Binder mutations against glutamate racemase

The target is glutamate racemase from Oxalobacter: MNHTERPIGIFDSGIGGLSVLRHIREQLPDENLRYFADSGFAPYGEKPEELVIRRSMEIAHCLFSYDCKALVVACNTATAAAVHLLREKHPNIPIVGIEPGLKPAAAITRSKTVGVMATERTLQSSKFRKLHELLSRETGVRFIMQACPGLADLVEKNERHSAHAAALVRRYTLPLLEQNADTIVLGCTHYPFLQGAIENTLSESATETVNIIDTAIPVTRQLIRLLDQYNLKQTTATPESGVHALTTGDAGLLADQFEQLLHIRPDITPMKREFLPDSPERKT

The starting minibinder: MTEEERELERMAYELIRELQEEFGLTREEIREIAAEAFNQDSFYNAIRIKLRQKGSNSNPARLLDQLGDNAEDVFLMVHFIFEFYER

The predicted pose of the binder on its target:
């Protein structure tokens, strides 16, 4: 069996991870990509940590039943709760989680003012607060936190081009510009799908270039480096190259989301909420 | 400099020493890891990449897990040591 032909497993609680999948697909077009959307249990940020751990471990087990050579945890909540446990169980398989974008934003800002668009849960996290406070003290950068209620839902509902989406994006972006932010961090994996609307607001209102930080890029770079160092990178297309998806939610809705956001039509396998059908423990 | 920052600095120098002594990483390799990494996940992966480039399959997870809730602050302090304190 050729190890480089084995799939890369990718999972998220919903469809925000498609922004990560998009970058991986662009940089690694010959790979076999298995995307698991746990949409039937979303959102993870509202669940107890123990449940997030259990779901993440079950999903990872499912993905490894397809002989995945690497795992991408495309969910901030699942990364924080479960990545260390996944590594303990699978110490020789590359596993990559989501990163915050604050350090790279601090490195590139010229105004020393960085806007952070994120969910309320992310902004209220003690780890996130400690990070930007230490960065601020050491670099002199002021971080402006902007909670963005409703934006992730608009992406989930295929409403990202609506007038309502444009109005919300303006509402959340303009205060950052008014406070002289020259850099905006997209602190939720859904928000890159709204980048066009954000850029329209910037073109109408900003007097200088504003940098946008999408954290999927550094995650993808780290995945590529790990694949190279493990001799796992696939460089030749095979019949299995491309995207294959699984969901605990509505397969028809996910198919529409792939078409609208990534312009592809992968095979989608519906999964039952109560258990994952490929669990070896169920058969023994 | 606050007492908290002095403690983070001490922990960061200890981490540098342990990466050198336990894993054989050079100070330049640790500087490159710290420049690249942004959280515990990316720091761990950057160490594994350097170790595999040197032919080692050693796993730094226990060392990094010992840092607990301070881990990302310590990683950031390692970066500041190389960028600002030791220039």
């Amino acid at each position: 069996m050729n190890h480089t032909e084995r799939p890369i497993g990718i999972f998220d609680s919903g469809i925000g991870g498609l922004s990560v999948l998009r970058h991986i697909r662009e940089q690694l077009p010959d790979e076999n990509l298995r995307y698991f959307a746990d949409s039937g249990f979303a959102p993870y940020g509202e669940k107890p940590e123990e449940l997030v751990i259990r779901r993440s471990m079950e999903i990872a087990h499912c993905l490894f039943s397809y002989d995945c050579k690497a795992l991408v945890v495309a969910c901030n909540t699942a990364t924080a709760a479960a990545v260390h446990l996944l590594r303990e169980k699978h110490p020789n398989i590359p596993i990559v989680g989501i990163e915050p974008g604050l350090k790279p934003a601090a490195a590139i800002t010229r105004s020393k003012t960085v806007g952070v668009m994120a969910t309320e849960r992310t902004l209220q996290s003690s780890k996130f607060r400690k990070l930007h406070e230490l960065l601020s003290r050491e670099t002199g950068v002021r971080f402006i936190m902007q909670a963005c209620p409703g934006l992730a839902d608009l992406v989930e509902k295929n409403e990202r081009h609506s007038a309502h989406a444009a109005a919300l994006v303006r509402r959340y972006t303009l205060p950052l510009l008014e406070q002289n932010a020259d850099t905006i961090v997209l602190g939720c994996t859904h928000y890159p799908f709204l980048q066009g609307a954000i850029e329209n607001t910037l073109s109408e209102s900003a007097t200088e270039t504003v940098n946008i930080i999408d954290t999927a890029i550094p995650v993808t770079r780290q995945l590529i480096r790990l694949l190279d160092q493990y001799n796992l990178k696939q460089t030749t297309a095979t019949p299995e190259s491309g995207v294959h998806a699984l969901t605990t939610g509505d397969a028809g809705l996910l198919a529409d989301q792939f078409e609208q956001l990534l312009h592809i039509r992968p095979d989608i396998t519906p999964m039952k909420r109560e258990f994952l059908p490929d669990s070896p423990e169920r058969k023994t | 400099m606050t007492e908290e920052e002095r403690e983070l600095e001490r922990m960061a120098y200890e981490l540098i020493r342990e990466l050198q002594e336990e894993f054989g990483l050079t100070r330049e390799e640790i500087r490159e890891i710290a420049a690249e990494a942004f959280n515990q996940d990316s720091f761990y992966n950057a160490i594994r990449i350097k170790l595999r480039q040197k032919g080692s399959n050693s796993n730094p997870a226990r060392l990094l897990d010992q840092l607990g809730d301070n881990a990302e602050d310590v990683f950031l302090m390692v970066h500041f040591i190389f960028e600002f304190y030791e220039r």

Every structure here is computed, and every binding outcome is inferred from those structures rather than measured.

Step 1. With the starting binder as the reference, is the E36Y/E72Q variant affinity-enhancing, affinity-reducing or neutral?

Prediction: Strongly affinity-reducing. In the reference, binder E36 in helix 2 forms a salt bridge with target R225, while binder E72 in helix 5 only grazes target K127. Tyrosine cannot keep that charge pair, a plausible cost, but the variant has no reliable bound structure and neither mutation is tested alone.

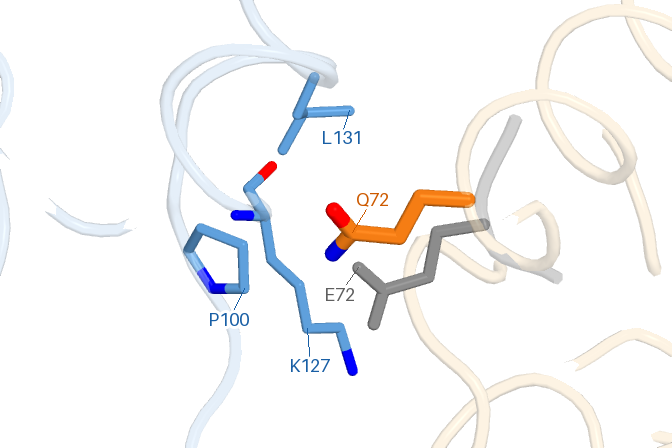
E72Q overlaid on the reference pose near target P100, K127 and L131, with the old side chain gray, the new one orange and target residues blue. Dashes in these pictures mark polar contacts in a single prediction; the text counts only contacts that most of the models share.

Step 2. Does N39G leave binding unchanged?

Prediction: No, binding goes up sharply. Binder loop residue N39 hydrogen-bonds to the backbone of target I98 and rests against E99. Glycine instead makes a backbone hydrogen bond with target E99, as binder Q40 and D41 now do. Removing the side chain probably lets the loop settle closer. The N39G variant becomes the reference.

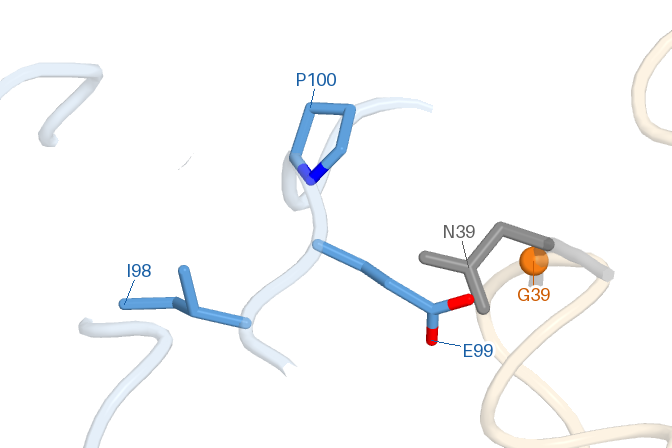
N39G beside target I98, E99 and P100.

Step 3. Is the F38M/D65Y variant a stronger binder than the reference?

Prediction: No, about equivalent. Methionine at binder loop position 38 covers target P104 and P218, as phenylalanine does. In helix 4, binder D65 hardly reaches target H84, whereas tyrosine lies against H84 and L85. The added contact brings no net benefit, and neither mutation is kept.

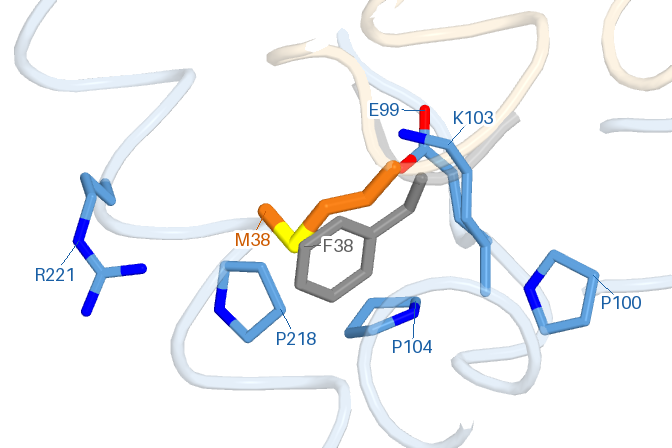
F38M among target E99, K103, P104 and P218.

Step 4. Does binding survive S42D intact?

Prediction: No, it weakens greatly. Binder S42 in helix 3 hydrogen-bonds with target E99 and Q222. Aspartate still reaches Q222 but pairs with target R87, and binder A34, A35 and A37 lose their backbone hydrogen bonds to target K103. A negative charge beside target E99 may force a rearrangement that costs more than the new salt bridges return.

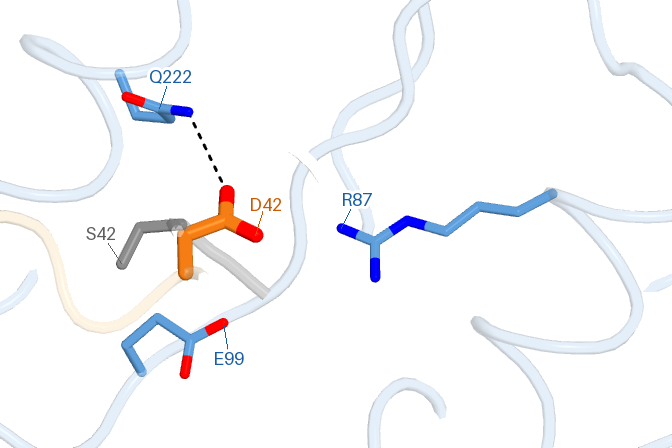
S42D with target R87, E99 and Q222.

Step 5. Which word fits the binding of the S42N/L76F variant, stronger or weaker?

Prediction: Weaker, by a wide margin. In the reference, binder S42 bonds with target E99 and Q222, and binder L76 in helix 5 nestles against target L131, L134 and L135. Both replacements are bulkier and may crowd these sites, but the variant cannot be placed with confidence, so the cause stays open.

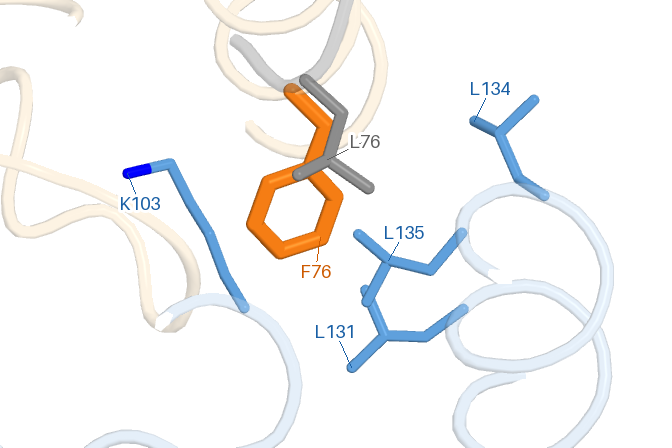
L76F overlaid on the reference pose near target K103, L131, L134 and L135.

Step 6. Is G39R/Y85K best classed as affinity-enhancing, affinity-reducing or neutral?

Prediction: Strongly affinity-reducing. No dependable complex emerges. Arginine puts a side chain back where binder G39 approaches target E99, and lysine replaces binder Y85 in helix 5, which touches and hydrogen-bonds to target E138. Both look like charge matches, yet the loop may have no room for arginine.

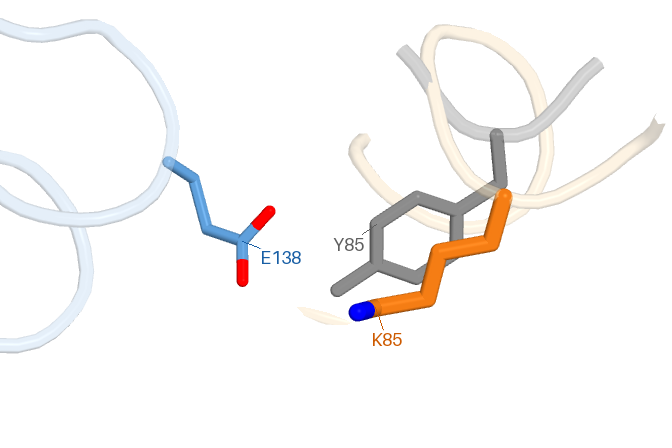
Y85K near target E138.

Step 7. Is binding the same after Y44E?

Prediction: No, it goes down. Binder Y44 in helix 3 lies against target R87. Glutamate keeps that contact and adds a salt bridge, but binder R48 loses its hydrogen bond to the backbone of target P91 and sits near the like-charged R87. The aromatic ring seems to support this region better than an exposed charge pair does.

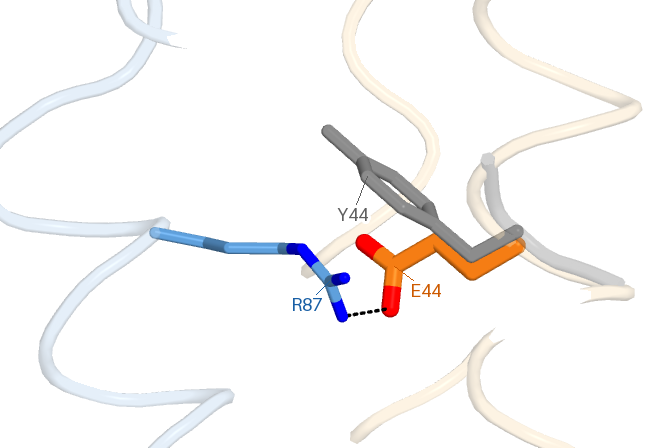
Y44E beside target R87.

Step 8. Does the F38S variant bind more strongly than the reference?

Prediction: No, about equally. Serine in the binder loop still touches target P104, gives up P218 and adds a hydrogen bond to E99, while binder Q40 loses its backbone bond to that glutamate. A large hydrophobic side chain appears unnecessary here. The reference retains F38.

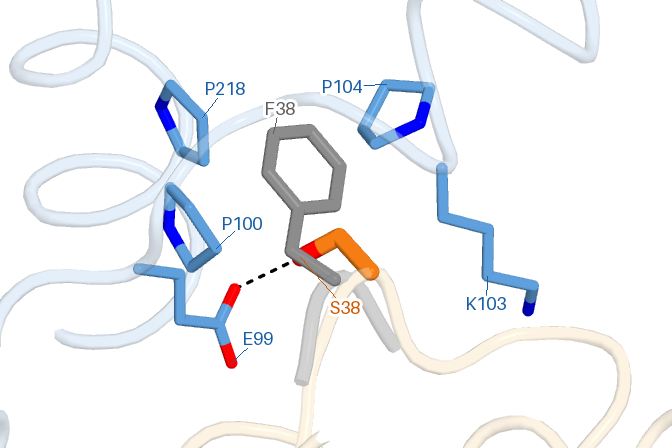
F38S among target E99, K103, P104 and P218.

Step 9. Does binding come through G39E/Y85R intact?

Prediction: No, it weakens severely. The mutations alter the binder residues facing target E99 and E138, and no trustworthy pose shows what replaces those contacts. Asparagine, arginine and glutamate at position 39 all accompany poorer results than glycine, suggesting a need for small size or flexibility. However, both charged variants also lose binder Y85, which could contribute.

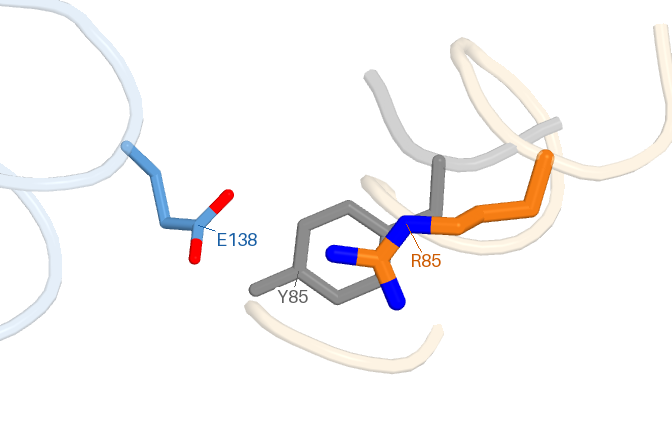
Y85R near target E138.

Step 10. Is binding stronger or weaker with R48G?

Prediction: Much weaker. Binder R48 reaches from helix 3 to hydrogen-bond with the backbone of target P91, whereas glycine makes no lasting contact. Backbone bonds from binder Q40 to target E99 and from binder S42 to target Q222 also disappear. Glycine may both remove an anchor and loosen the helix.

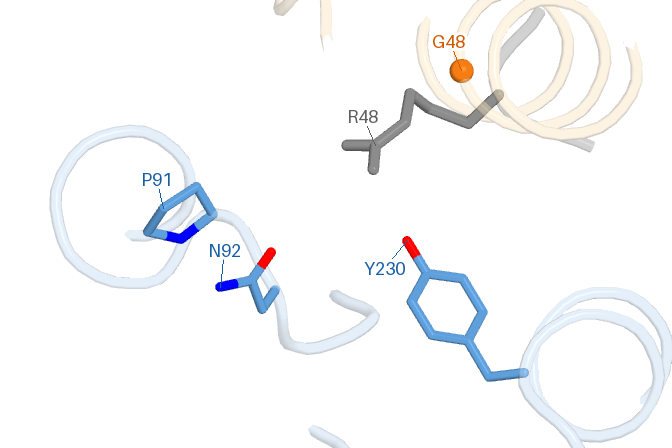
R48G with target P91, N92 and Y230.

Step 11. Does L64F/F84K count as affinity-enhancing, affinity-reducing or neutral?

Prediction: Affinity-enhancing. Binder L64 in helix 4 has no consistent target contact, but phenylalanine reaches target H84. In helix 5, binder position 84 trades contact with target T139 for a salt bridge to E138. Binder Q40 and Y44 also engage target H84. Aromatic packing, charge pairing or both could explain the gain. Both mutations join N39G in the reference.

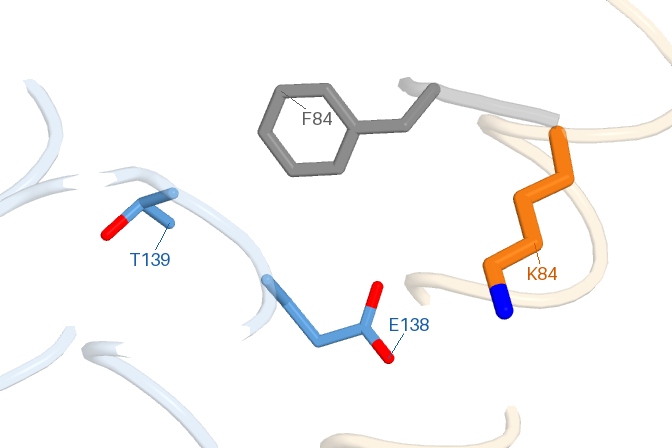
F84K beside target E138 and T139.

Step 12. Does D65R/D73L leave binding unchanged?

Prediction: No, binding goes up. Binder D65 sits against target L85, close to the like-charged E88. Arginine keeps the L85 contact and turns that likely repulsion into a salt bridge. In helix 5, binder D73 only skims the target, while leucine settles against target K130 and L131. Either change could help, and both are carried forward.

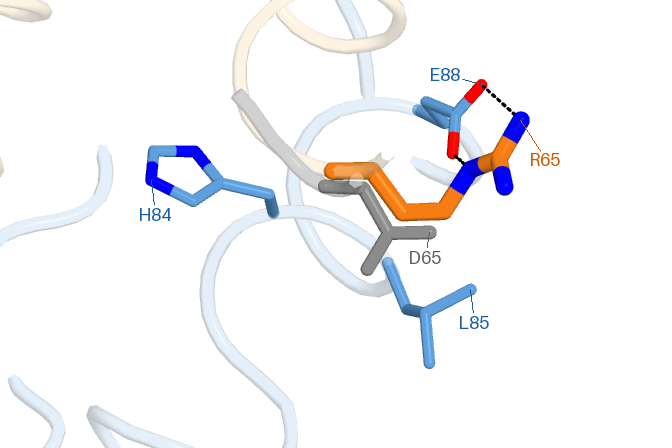
D65R with target H84, L85 and E88.

Step 13. Is the D41Y/R52E variant a stronger binder than the reference?

Prediction: No, far weaker. Binder D41 in helix 3 forms a salt bridge with target R87 and a hydrogen bond to the backbone of G97. Tyrosine lies against target Q222 and R225 instead, and binder G39 loses its bond to target E99. Binder position 52, in the same helix, touches target Y230 with either side chain. The contacts point toward D41Y, though the pairing prevents firm attribution.

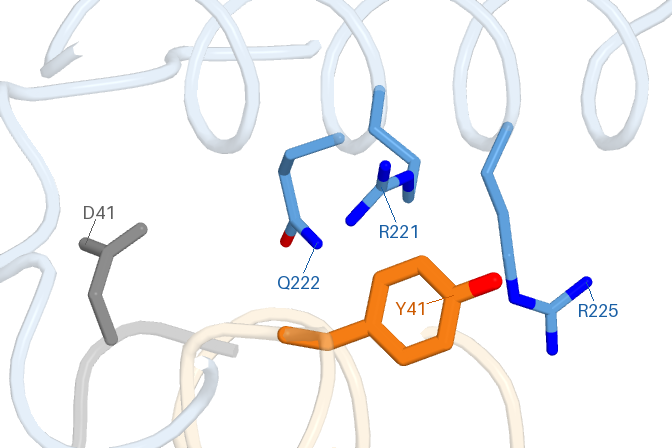
D41Y near target R221, Q222 and R225, with the reference binder overlaid on the variant's pose.

Step 14. Does binding survive F38E/N45S intact?

Prediction: Yes, essentially intact. Glutamate at binder position 38 gives up target P218 and gains a salt bridge to R221, but sits near the like-charged E99. In helix 3, serine replaces the hydrogen bond from binder N45 to the target I95 backbone with one to R87, still touching Q222 and L226. These trades may cancel, and the reference stands.

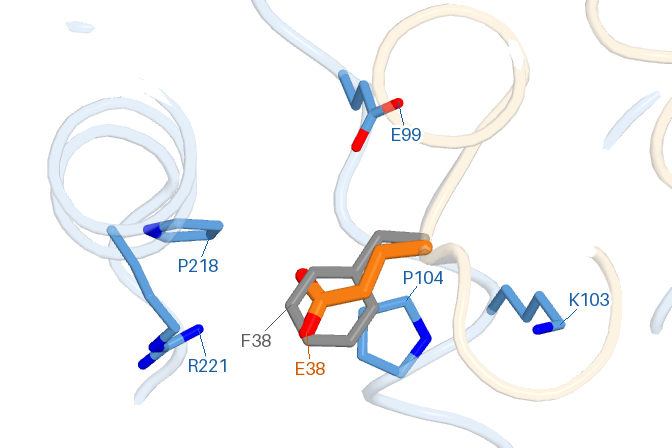
F38E among target E99, P104, P218 and R221.

The best design overall carries N39G/L64F/D65R/D73L/F84K and is predicted to bind far better than the start, with a confidently modelled interface: MTEEERELERMAYELIRELQEEFGLTREEIREIAAEAFGQDSFYNAIRIKLRQKGSNSNPARLFRQLGDNAELVFLMVHFIFEKYER

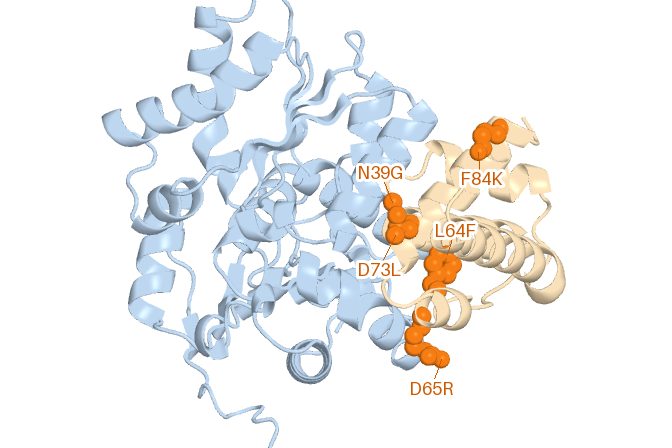
The whole final complex, with the target pale blue, the binder pale orange and side chains that differ from the start as orange spheres.

The predictions favor a binder whose loop and helix 3 fit closely around target R87, E99 and K103. That means glycine at binder position 39, a small hydrogen-bonding serine at 42, tyrosine at 44, arginine at 48 to reach the target backbone, and probably aspartate at 41. Binder position 38 accepts varied chemistry, and 45 appears to tolerate serine.

Around this core, the favored design sets binder F64 against target H84, leucines 73 and 76 against the target helix bearing L131, L134 and L135, and positive side chains at 65 and 84 opposite target E88 and E138. These preferences come from paired mutations, so their separate worth is uncertain.

The predictions argue against adding a side chain at binder position 39, enlarging 42, replacing the ring at 44 with an acid, putting glycine at 48, and possibly removing the acid at 36. A new salt bridge is expected to help only when the surrounding hydrogen bonds and packing largely survive.